# Mutating a minibinder against a RelE/ParE family toxin

A binder for this site has to cover hydrophobic side chains that lie among charged ones, and covering a charge without offering it a partner generally costs energy. The target is a type II toxin-antitoxin system RelE/ParE family toxin from Myxococcota, and the site is a largely helical surface where aliphatic residues mix with carboxylates and arginines. Every structure and binding outcome described here is computed, not measured.

Target sequence: MKRTLRVLPDAEAELQSAAMWYEEKRRGLGIEFVAVVDRAFQSVLENPEACPVWRPDRPYRKRLLKRFPYVVFFSVDAATVEIVAVAHAKRRPGYWLDRRR

Starting binder sequence: SRKELAELFLEAFNNFKTSRDAALILYENPDLLKEILKEIVKVLKARGKGEEIIDHTIAAVKRAVRVQAKMEEAREEKEEEKEENQ

The 86-residue binder lays its fourth helix along the site, from I53 beside the target's Q42 to K78 beside the target's E24. A second contact region runs from the end of binder helix 1 through a loop into helix 2. Each trial mutates the template, meaning the best design so far, and is judged against it.

## Trial 1: R63M

R63M leads to a large loss of predicted affinity. In helix 4, R63 forms salt bridges with the target's E12 and D38 while lying against L15 and V34. Methionine touches the target's E12, Q16 and V34 but cannot pair with either acid. Losing those bridges probably outweighs the hydrogen bonds that binder H56 and T57 gain. The template keeps R63.

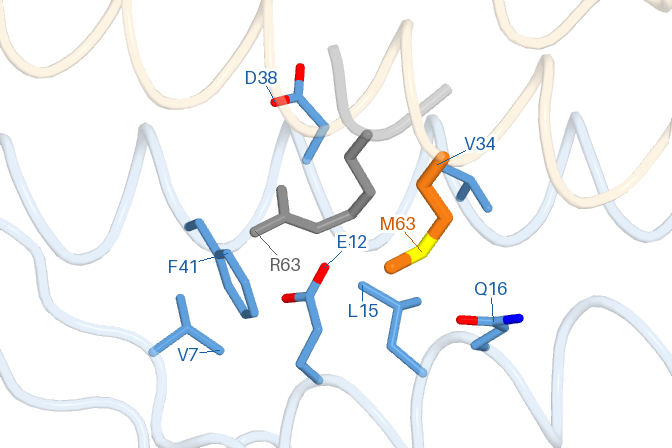
R63M is shown with the old side chain in gray, the new one in orange, and target residues including E12, V34 and D38 in blue. Throughout, dashed lines are the polar contacts of just the one model drawn; the description keeps to bonds found in a majority of the models.

## Trial 2: K70T

K70T likely favors complex formation. Farther along helix 4, the lysine rests against the target's Q16, whereas threonine meets M20. A compact, uncharged side chain may suit that methionine surface, although binder contacts with the target's I31 also shift, from T18 to R20 and V67. K70T enters the template.

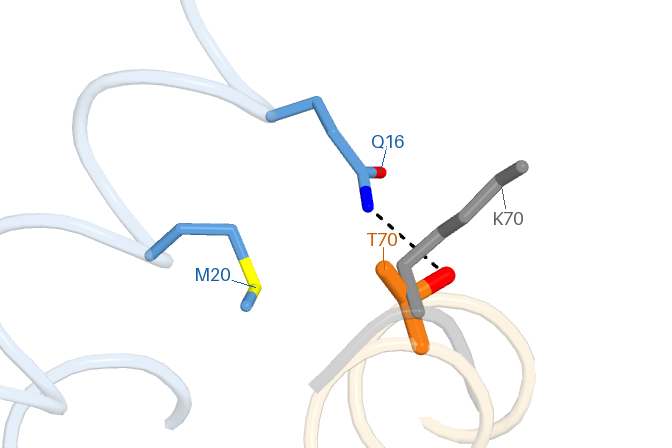
K70T is shown beside target residues Q16 and M20.

## Trial 3: F16L

When you put F16L into the binder, predicted affinity stays about level. The loop phenylalanine covers the target's A35, V36 and R39. Leucine keeps those neighbors and also reaches E32 and R67, which suggests that an aliphatic side chain can do the ring's job. The wider reach brings no evident benefit, and the template keeps F16.

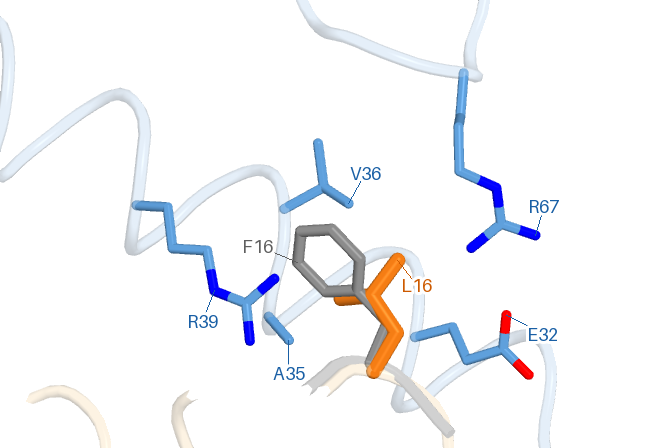
F16L is shown with target residues E32, A35, V36, R39 and R67.

## Trial 4: I53Q

According to the structural model, I53Q sharply decreases binding. This helix 4 isoleucine lies against the target's Q42, L45 and E46. Glutamine only grazes Q42 and E46, and binder H56 loses its contact with the target's L5. Even polar residues have carbon stems, and these seem better served here by a hydrophobic neighbor. I53 stays.

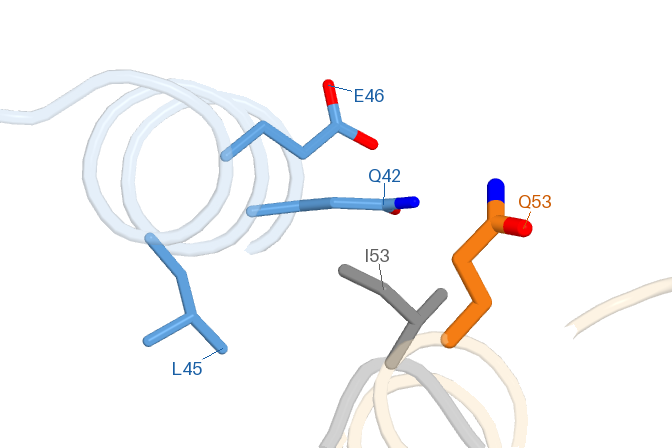
I53Q is shown against target residues Q42, L45 and E46.

## Trial 5: N14Q

With N14Q present, the binder's hold is expected to remain much the same. Both residues hydrogen-bond from helix 1 to the target's R39 through the binder backbone, which plausibly explains why a longer amide side chain matters so little. The mutation is not carried forward.

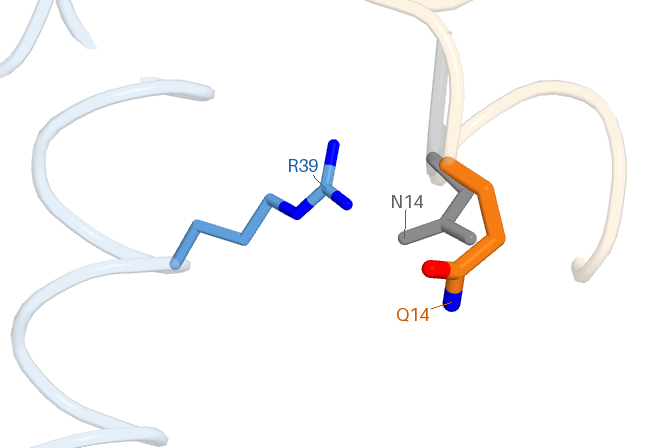
N14Q is shown next to target residue R39.

## Trial 6: A64K

In silico, the A64K variant's affinity declines steeply relative to the template. The helix 4 alanine sits just within reach of the target's I31 and V34. Lysine makes fuller contact with I31, but binder R20 loses its contacts with the target's G28 and I31. A long, charged side chain probably fits poorly over this hydrophobic patch. A64 remains.

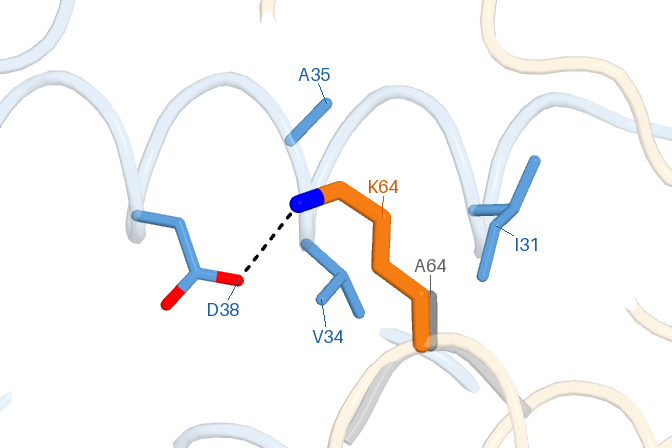
A64K is shown among target residues I31, V34, A35 and D38.

## Trial 7: A60V

A60V brings a large loss of predicted affinity. In the template, this helix 4 alanine sits directly against the target's D38. The variant cannot be placed reliably on the target, so its contacts are unknown. One reasonable inference is that the helices approach too closely for a branched side chain. The template keeps A60.

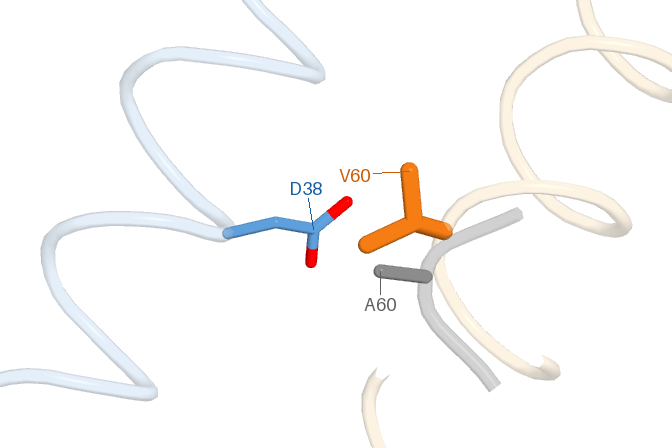
A60V is shown with target residue D38.

## Trial 8: R63K

R63K likely disfavors complex formation, and strongly. Lysine preserves the positive charge, yet no dependable bound arrangement emerges. Arginine's broad guanidinium group engages both E12 and D38 on the target, which lysine's shorter reach and single amino group may not manage. Together with R63M, this suggests that both charge and geometry matter. R63 is retained.

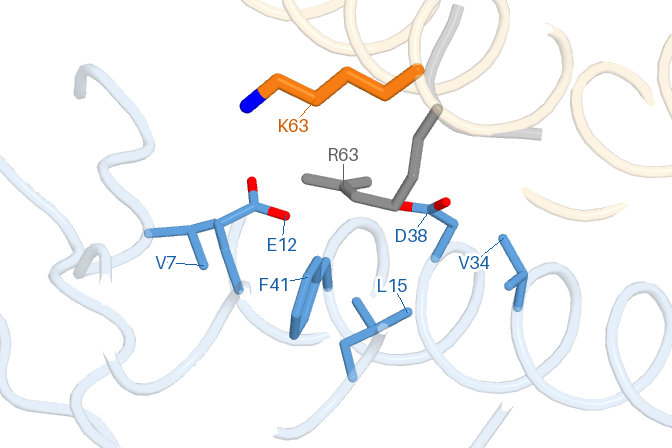
R63K is laid onto the template's pose, near target residues E12, L15, V34 and D38.

## Trial 9: M71I

Putting M71I into the binder raises its predicted affinity. The helix 4 methionine spreads across the target's A19, M20, E23, G30 and I31, while isoleucine keeps only M20, E23 and I31. A less flexible hydrophobic side chain may cost less to fix in place. Binder R20 also gains a salt bridge with the target's E32 while approaching the like-charged R26, so the cause may not be purely local. M71I joins K70T in the template.

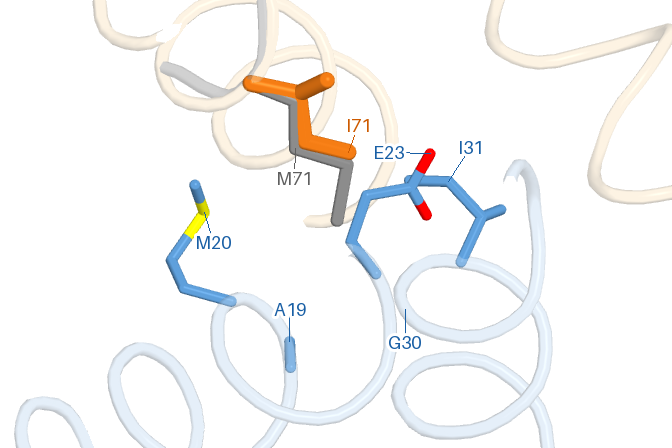
M71I is shown with target residues A19, M20, E23, G30 and I31.

## Trial 10: N14Q

According to the structural model, N14Q leaves binding essentially unaffected on the template that now carries I71. The backbone hydrogen bond to the target's R39 again survives the exchange, consistent with a contact that is indifferent to which amide is present. N14 stays.

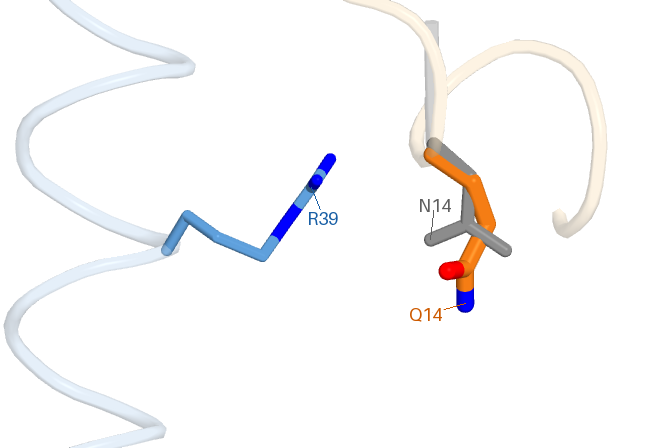
N14Q is shown beside the target's R39.

## Trial 11: H56Y, A60K and T70K

With H56Y, A60K and T70K all present, the binder's hold is predicted to loosen greatly. All three lie in helix 4. Tyrosine keeps the histidine's contacts with the target's L5 and Q42 and its hydrogen bond to the D38 backbone, but trades F41 for L45. K60 touches the target's D38, as alanine does, without forming a salt bridge, and the restored K70 meets Q16 as well as M20.

Earlier trials cast suspicion on enlarging position 60 and on undoing K70T, but the loss cannot be assigned to one mutation, and the effect of H56Y alone is unknown. None is kept.

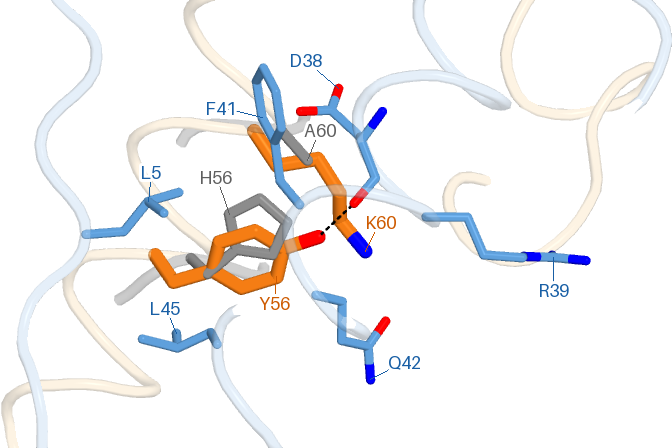
H56Y and A60K are shown with target residues including L5, D38, F41, Q42 and L45.

## Trial 12: A60R

In silico, the A60R variant's affinity falls far below the template's. An arginine facing the target's D38 might seem a natural charge partner, but it only rests against the aspartate, with no salt bridge. Binder R20 also loses its bridge to the target's E32, and binder A23 leaves the target's I31. As with valine, excess bulk is the likely problem. A60 remains.

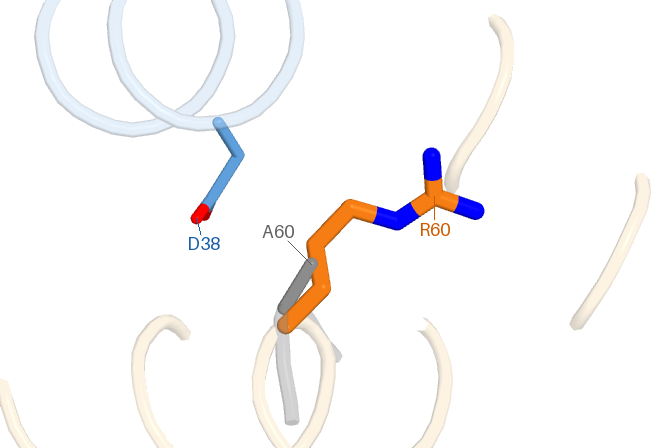
A60R is shown facing target residue D38.

## Trial 13: F16L, S19V and E52D

Together, F16L, S19V and E52D yield a gain in predicted affinity. In helix 2, serine only brushes the target's I31 and A35, whereas valine settles against both. The loop leucine keeps the target's E32 and V36, gives up A35 and R39, and adds R67. In helix 4, aspartate meets the target's K2 and L45 just as glutamate does.

Better hydrophobic coverage by V19 is a plausible explanation, since F16L alone is neutral on an earlier template, but neither S19V nor E52D is tested alone. All three enter the template.

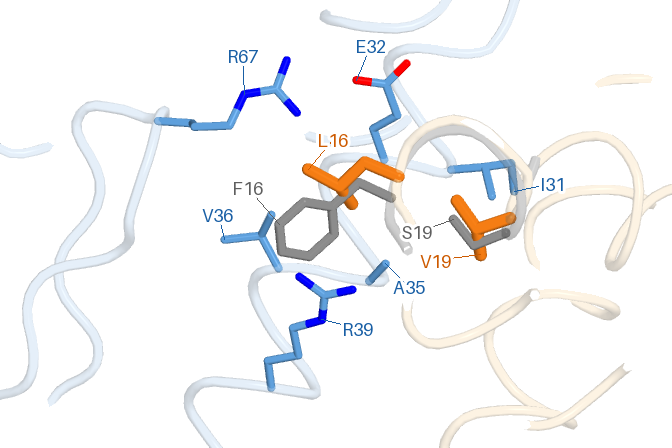
F16L and S19V are shown with target residues including I31, E32, A35, V36 and R67.

## Trial 14: V19M

V19M is likely to disfavor complex formation heavily. Valine touches both I31 and A35 on the target, while methionine keeps only A35. Neighboring binder R20 moves from the target's R27 toward I31 and E32. Hydrophobicity alone thus seems insufficient at position 19, where a short, branched shape may fit better. V19 stays.

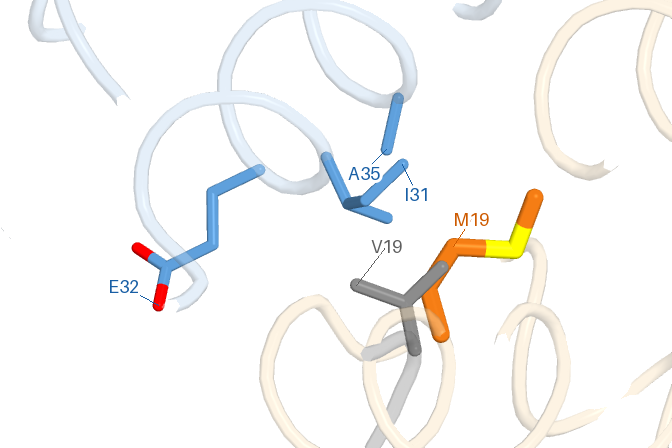
V19M is shown near target residues I31, E32 and A35.

## Trial 15: R20T

When you put R20T into the binder, modelled affinity roughly holds. The helix 2 arginine lies against the target's R27 and G28, bringing two positive charges close. Threonine removes that pairing, touches G28 and I31, and hydrogen-bonds to the G28 backbone. These changes look helpful, so the contacts do not explain the level result. The template keeps R20.

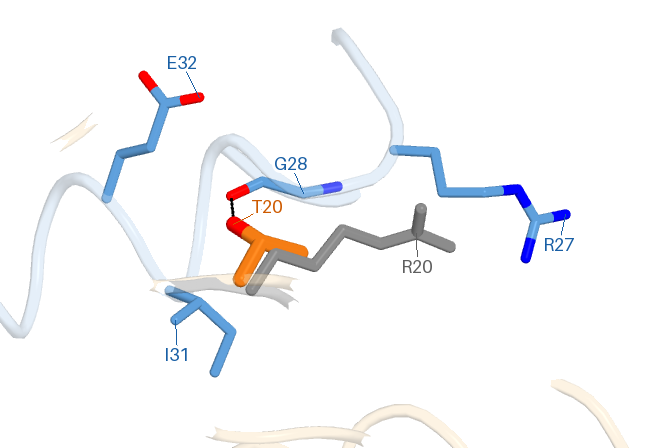
R20T is shown with target residues R27, G28, I31 and E32.

## Trial 16: I53D

In silico, the I53D variant's affinity drops sharply from the template's. Isoleucine lies against the target's Q42 and E46, and aspartate replaces that packing with a hydrogen bond to Q42. Binder T70 also loses its hydrogen bond to the target's Q16. Repulsion from E46 may contribute, but neutral glutamine also fares badly, so lost hydrophobic packing is the simpler shared explanation. I53 is retained.

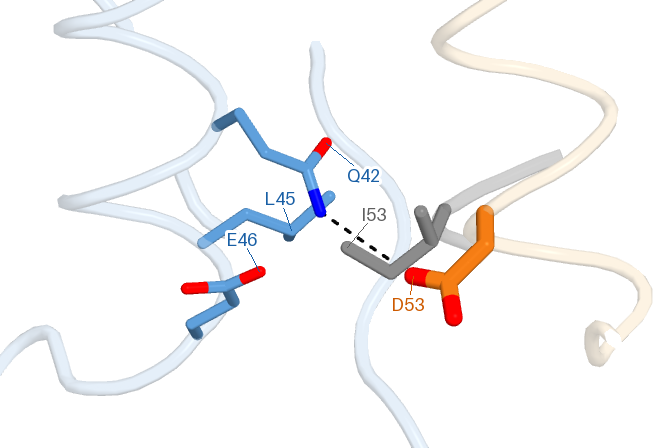
I53D is shown beside target residues Q42, L45 and E46.

## The design with F16L, S19V, E52D, K70T and M71I

The best design overall carries these five mutations. It is predicted to bind far better than the starting design, and its interface is modelled with confidence.

Final binder sequence: SRKELAELFLEAFNNLKTVRDAALILYENPDLLKEILKEIVKVLKARGKGEDIIDHTIAAVKRAVRVQATIEEAREEKEEEKEENQ

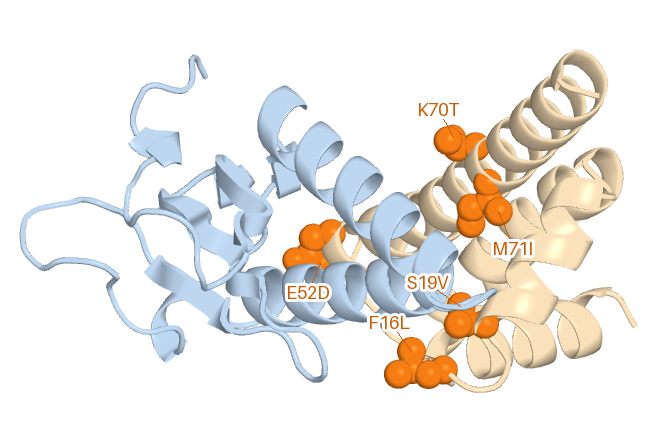
The whole final complex is shown with the target in pale blue, the binder in pale orange, and side chains that differ from the start as orange spheres.

## What this target wants from a binder

The predictions favor a closely seated helix 4, with arginine at 63 bridging the target's E12 and D38, alanines at 60 and 64, and a hydrophobic isoleucine at 53. Near the target's M20, they prefer compact, branched residues: threonine at 70 and isoleucine at 71. Binder H56 hydrogen-bonds to the target's D38 backbone, and binder R66, R75 and K78 pair with the target's E12, E23 and E24 respectively, though none of these four is tested alone.

In the second contact region, the favored design puts valine at 19 over the target's I31 and A35. There is more latitude nearby, with similar predicted binding for asparagine or glutamine at 14, phenylalanine or leucine at 16, and arginine or threonine at 20.

The predictions argue against polar replacements at 53, added bulk at 60, lysine at 64, methionine at 19, and either methionine or lysine at 63. They favor a charge opposite a target acid where the side chain has both the room and the geometry to form a salt bridge.